Design review of a minibinder against a sulfurtransferase

The target was a sulfurtransferase, or possibly one domain of it, with this sequence: MNLELDQDGHLVDYTIWNPEVAQELAKSLDLELTDWHFEVLAAVRQFYQQFGHSPATRPLIKFLMKTVSPEINNAVLQQQFNTGLVARHLSRLAGIPKPANCL

Its site combined an aromatic patch, a positively charged helical face and a loop near the C-terminus. The starting binder was an 82-residue minibinder: GPYKMSKDDADEVEIFLLTLEYVLANNPEDPDVKEMMRLIREFKRRIARAKSRREVRRLYEDMMRKYREWVRKLAERARARQ

On the target, Phe47, Phe51, His53 and Phe63 formed the aromatic patch, Arg58, Lys62 and Lys66 supplied the charge, and Ala100 and Asn101 lay in the loop. The binder's first helix ran across all three regions, while its third helix met the target from Gln50 to His53. All structures and binding effects described here were computed, not measured. Each variant was compared with its parent, the best design at that point.

Arg68→Tyr yielded a binder predicted to grip the target far less firmly than the parent. Arg68, in the binder's third helix, had donated a hydrogen bond to the backbone of target Gln50. With tyrosine there, no reliable complex emerged. A rigid ring may be unable to follow the long, flexible arginine to that carbonyl.

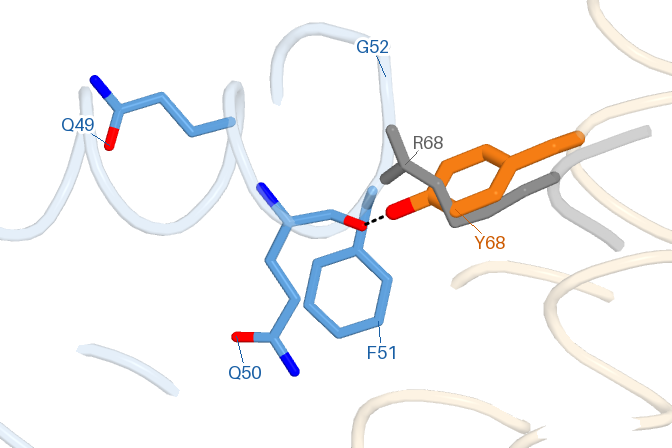
Arg68→Tyr beside target Gln49 to Gly52, with the old side chain in gray, the new one in orange and target residues in blue. Each close-up shows one of several predicted models, with close polar atoms joined by dashes; a bond that most other predictions lack is treated as absent in the text.

Asn26→Glu was a probable impairment to modelled binding. In the first helix, Asn26 had rested against target Ala100 and hydrogen-bonded to target Asn101. Glutamate kept only the packing, and binder Tyr22 rearranged, trading its hydrogen bond to the target's Ala100 backbone for one with Asn101. The shorter, neutral amide seemed to suit this loop better.

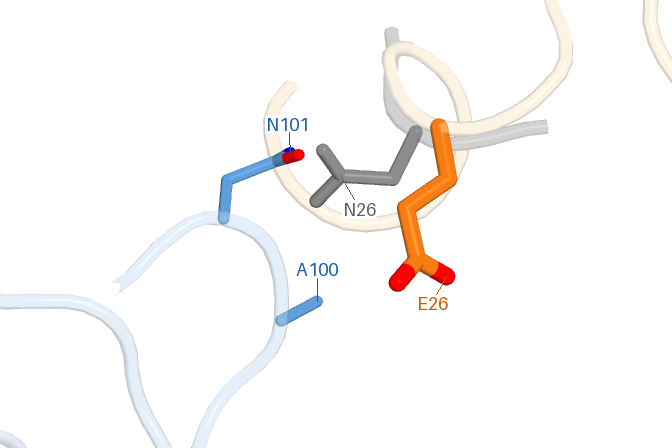
Asn26→Glu beside target Ala100 and Asn101.

The takeaway for Val23→Leu was that predicted binding deteriorated. Both side chains reached target His53 from the first helix, but with leucine present, binder Tyr22 lost its own contact with that histidine. The extra carbon may have crowded a surface the two neighbours had shared.

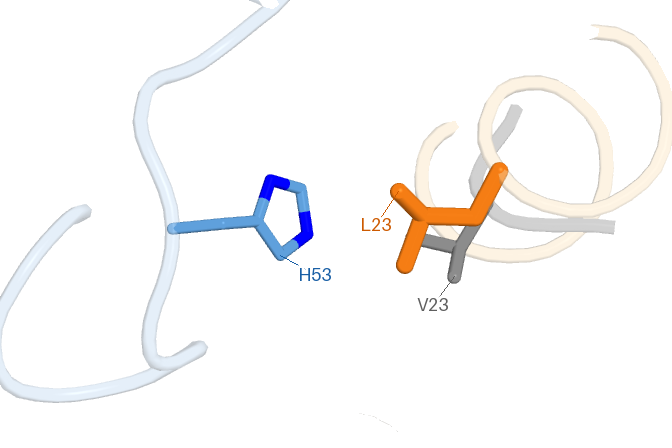
Val23→Leu beside target His53.

In the Phe16→Val + Arg68→Pro + Val71→Arg variant, computed recognition of the target was far poorer. The original residues had met target Phe51, the Gln50 backbone and Gly52, respectively, and the variant could not be placed with confidence. Proline cannot donate arginine's hydrogen bond and tends to disrupt helices, but its effect could not be separated from the other two.

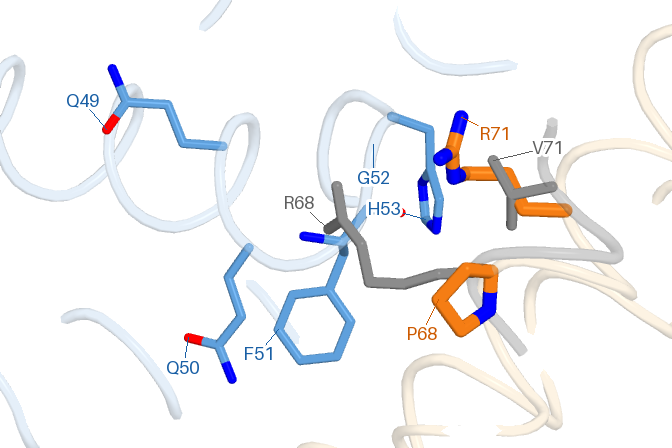
Val71→Arg and Arg68→Pro beside target Gln49 to His53.

Phe16→Tyr gave a binder expected to hold the target much less firmly than the parent. Phe16, in the first helix, had lain against the ring of target Phe51, and adding one hydroxyl left no dependable binding geometry. That spot may lack either room or a partner for a polar group.

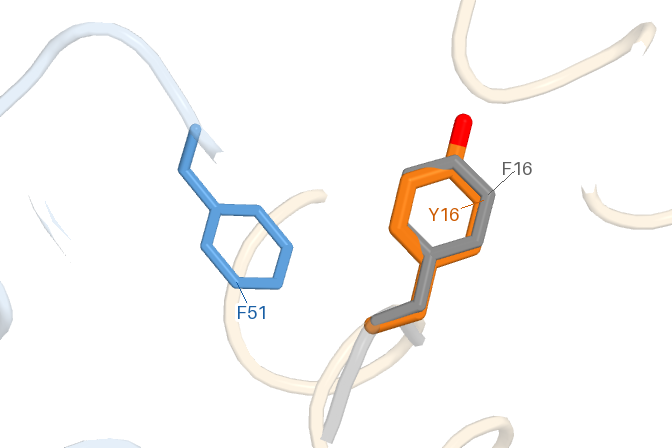
Phe16→Tyr beside target Phe51.

Tyr67→Met was a probable wash for predicted binding, and it was not carried forward. From the third helix, Tyr67 had packed against target Phe51 and hydrogen-bonded to both its backbone and target His53. Methionine only grazed Phe51, and binder Thr19 lost touch with His53. The tyrosine's hydrogen bonds thus appeared dispensable, at least with a nonpolar replacement.

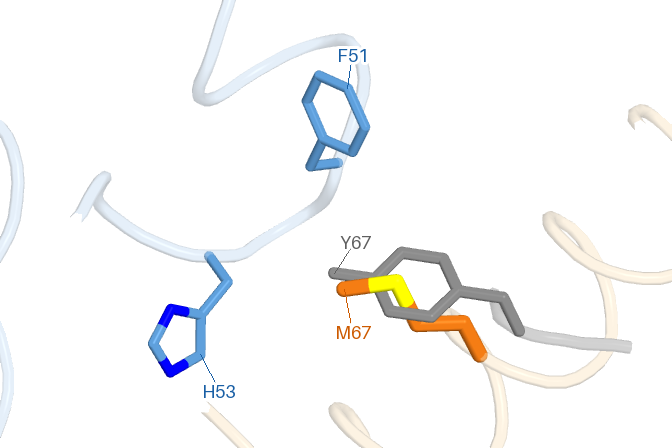
Tyr67→Met beside target Phe51 and His53.

For Arg68→Phe, the upshot was that modelled binding deteriorated sharply. Phenylalanine has no side-chain donor to replace the bond to the target's Gln50 backbone, and no convincing complex was found. Together with the tyrosine result, this suggested that a ring suited the position poorly, with or without a hydroxyl.

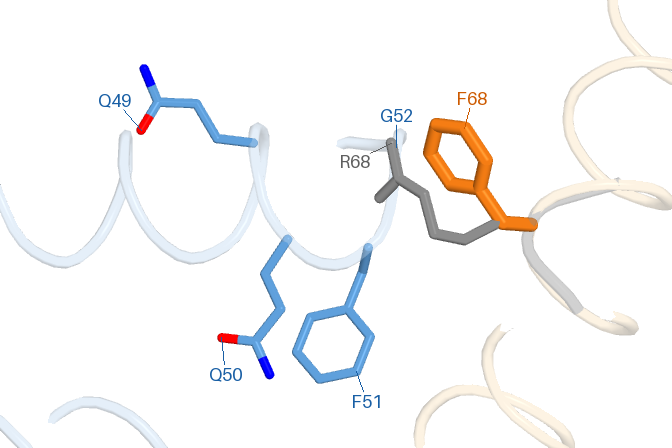
Arg68→Phe, laid onto the parent's pose, beside target Gln49 to Gly52.

In the Leu18→Asp variant, predicted recognition of the target was poorer. Leu18, in the first helix, had leaned on target Arg58 and Pro59. Aspartate still touched the proline and formed salt bridges with target Arg58 and Lys62. Those charge pairs may not have repaid the lost nonpolar surface and the cost of placing aspartate within a helix.

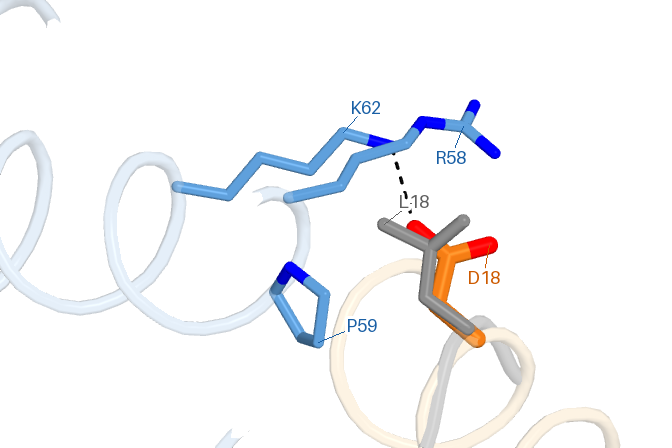
Leu18→Asp beside target Arg58, Pro59 and Lys62.

Tyr67→Lys produced a binder computed to grip far less firmly than the parent. Lysine kept a hydrogen bond to target His53 but gave up tyrosine's contacts with target Phe51. Binder Met64 also left that ring, and binder Arg68 and Asn26 lost their hydrogen bonds. Since methionine had been tolerated, the likely trouble was a positive charge beside the aromatic patch.

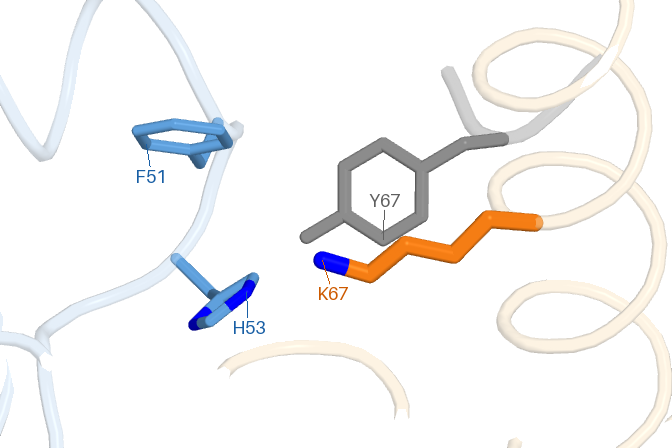
Tyr67→Lys beside target Phe51 and His53.

Asp11→Leu + Phe16→Met + Leu18→Arg was a probable severe impairment to predicted binding. In the parent's first helix, Asp11 had brushed target Lys66, Phe16 had met target Phe51, and Leu18 had covered target Arg58 and Pro59. The variant had no trustworthy placement. An arginine facing the basic helix could have been repelled, though no edit was tested alone.

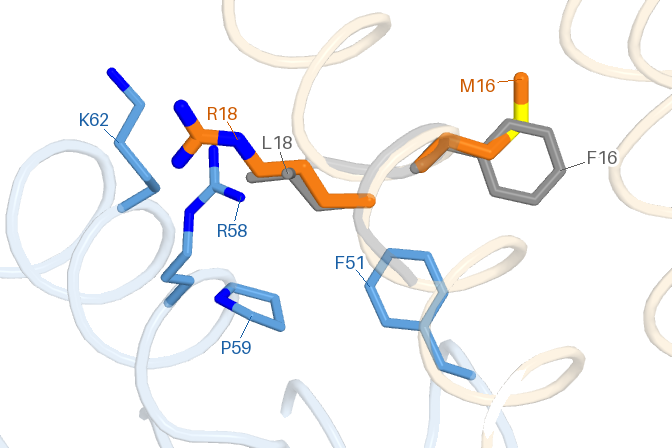
Leu18→Arg and Phe16→Met, laid onto the parent's pose, beside target Phe51, Arg58, Pro59 and Lys62.

The takeaway for Ile15→Gln was a steep decline in expected binding. Ile15 had sat centrally on the first helix, against target Phe51, Lys62 and Phe63, and glutamine left the complex unresolved. A polar amide would presumably be costly to bury against those rings.

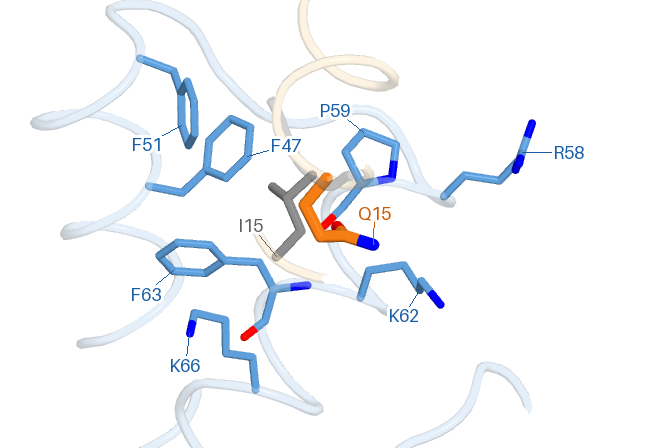
Ile15→Gln, laid onto the parent's pose, among target residues including Phe47, Phe51, Lys62 and Phe63.

In the Ile15→Val variant, predicted recognition of the target was better, and it became the parent. Valine kept target Lys62 and Phe63 and touched Lys66 in place of Phe51. Binder Thr19 and Tyr22 exchanged contact with target His53 for Pro59, and binder Asp11 settled against target Lys66 as binder Asp8 lost its salt bridge there. A smaller side chain that remained nonpolar and branched may have let the helix seat more comfortably.

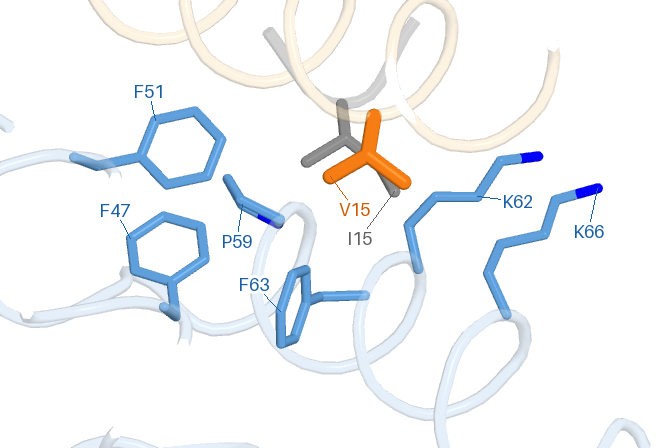
Ile15→Val among target Phe47, Phe51, Pro59, Lys62, Phe63 and Lys66.

Asp11→Leu + Asn26→Glu + Arg68→Gln yielded a binder predicted to grip much less firmly than the new parent. Leucine still touched target Lys66 but could not keep aspartate's salt bridge. Arginine had bonded to the backbones of target Gln49 and Gln50, whereas glutamine reached only Gln50. Glutamate hydrogen-bonded to target Asn101, which asparagine had only skimmed in this parent, but binder Asn27 lost its bond to the target's Cys102 backbone. Any of these changes could have contributed.

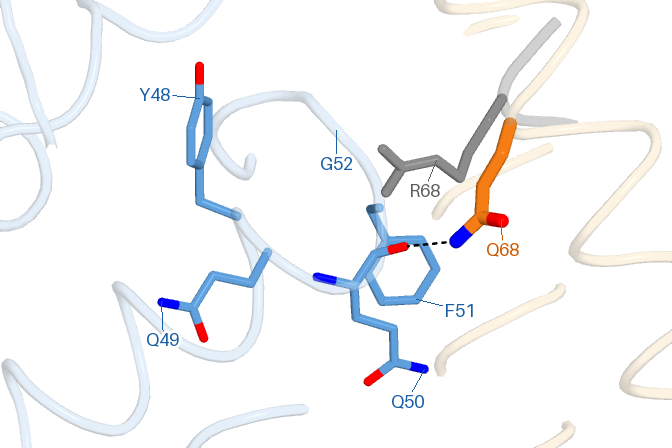
Arg68→Gln beside target Tyr48 to Gly52.

Phe16→Ile + Leu18→Glu + Tyr22→Asp was a probable large impairment to computed binding. These edits replaced much of the first helix's nonpolar face: Phe16 had met target Phe51, Leu18 target Pro59 and Lys62, and Tyr22 target Ala56, Pro59 and Leu103. No credible complex remained to show which change mattered most.

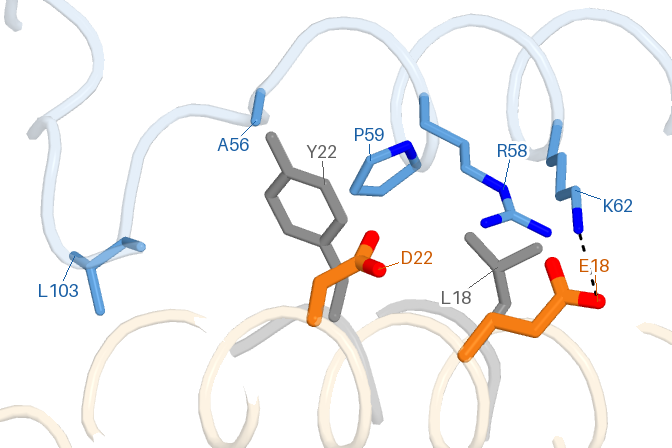
Tyr22→Asp and Leu18→Glu beside target Ala56, Arg58, Pro59, Lys62 and Leu103.

For Leu18→Glu alone, the conclusion was that predicted binding deteriorated greatly. Leucine had packed against target Pro59 and Lys62, and the glutamate variant found no settled position despite the positive charges nearby. In this parent, an added carboxylate by itself apparently could not replace that packing.

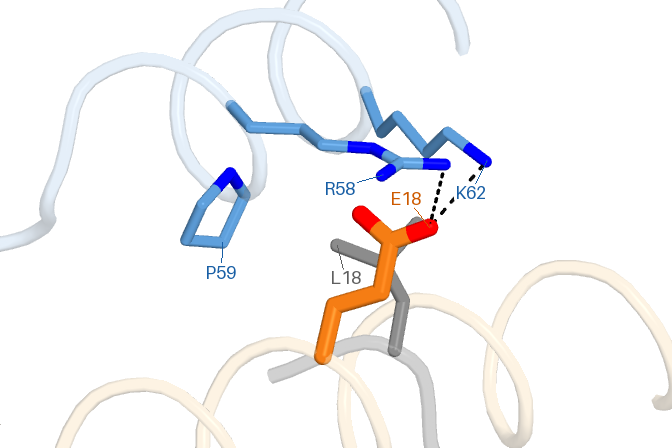
Leu18→Glu beside target Arg58, Pro59 and Lys62.

In the Asp11→Tyr + Leu18→Trp + Asn27→Trp variant, modelled recognition was far poorer. Asp11 had paired with target Lys66, Leu18 had rested on target Pro59 and Lys62, and Asn27, in a binder loop, had bonded to the target's Cys102 backbone. No reliable arrangement was found. The large rings may have obstructed the fit, but their separate effects were unknown.

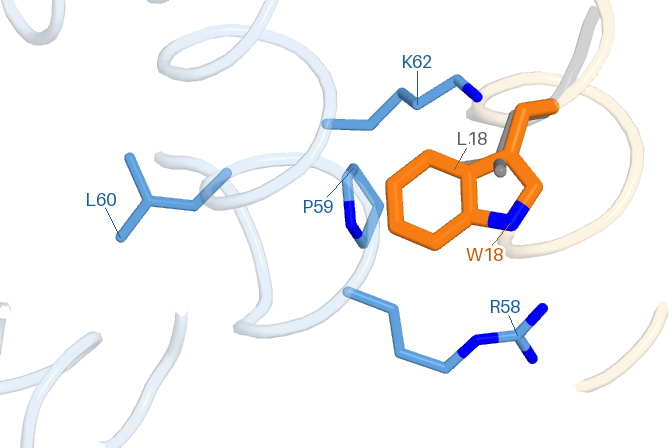
Leu18→Trp, laid onto the parent's pose, beside target Arg58, Pro59, Leu60 and Lys62.

Glu12→Asp + Leu18→Glu + Ala75→His yielded a binder predicted to grip the target more firmly than the parent, and all three edits were kept. The binder shifted on the site. In the first helix, Glu12 had only brushed target Gln50, whereas Asp12 formed a salt bridge with target Lys66. Glu18 kept leucine's contact with target Pro59 and paired with Arg58 instead of touching Lys62. In the third helix, His75 hydrogen-bonded to the target's Gly52 backbone, where alanine had made no lasting contact.

Binder Asp8 also regained its salt bridge to target Lys66, and binder Asp11 moved to target Lys62. Since Leu18→Glu alone had fared badly in the same parent, one or both companion edits probably enabled a placement that could use the glutamate.

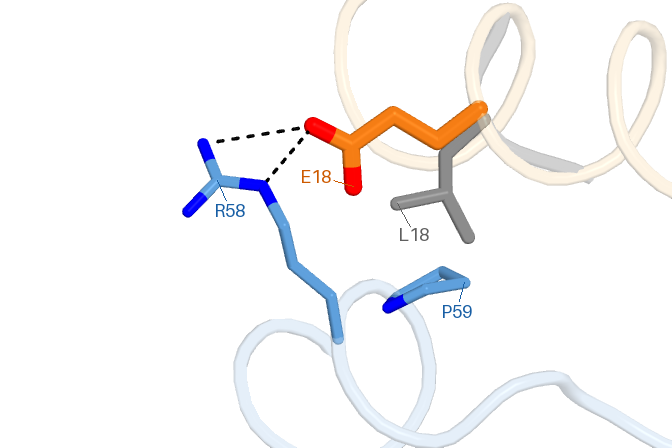
Leu18→Glu, with the old binder laid onto the new pose, beside target Arg58 and Pro59.

That variant was the best overall, carrying Glu12→Asp + Ile15→Val + Leu18→Glu + Ala75→His. It was predicted to bind far better than the starting design, with a confidently modelled interface. Its sequence was: GPYKMSKDDADDVEVFLETLEYVLANNPEDPDVKEMMRLIREFKRRIARAKSRREVRRLYEDMMRKYREWVRKLHERARARQ

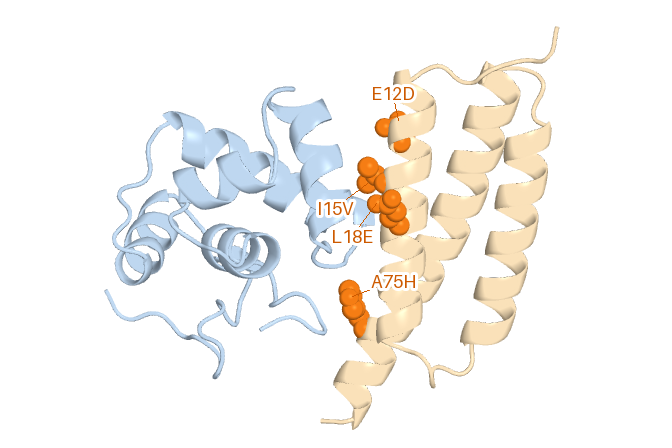
The final complex, with the target in pale blue, the binder in pale orange and side chains that differ from the start as orange spheres.

For this target, the predictions favored a closely fitted nonpolar centre flanked by acidic residues. Binder Val15, Phe16, Thr19, Met64 and Tyr67 surrounded target Phe51. The preferred side chains were small, branched valines at binder positions 15 and 23, phenylalanine at 16, and an uncharged tyrosine or methionine at 67. Binder Asp8, Asp11, Asp12, Glu14 and Glu18 answered the target's Arg58, Lys62 and Lys66. Hydrogen-bond donors at binder Arg68 and His75 reached the target backbone at Gln50 and Gly52, while binder Tyr22 and Asn26 held the C-terminal loop.

The predictions disfavored added polarity at binder positions 15 and 16, extra bulk at 23, glutamate at 26, lysine at 67 and aromatic rings at 68. They also argued against trading Leu18 for an acid on its own: glutamate there was favored only alongside Asp12 and His75.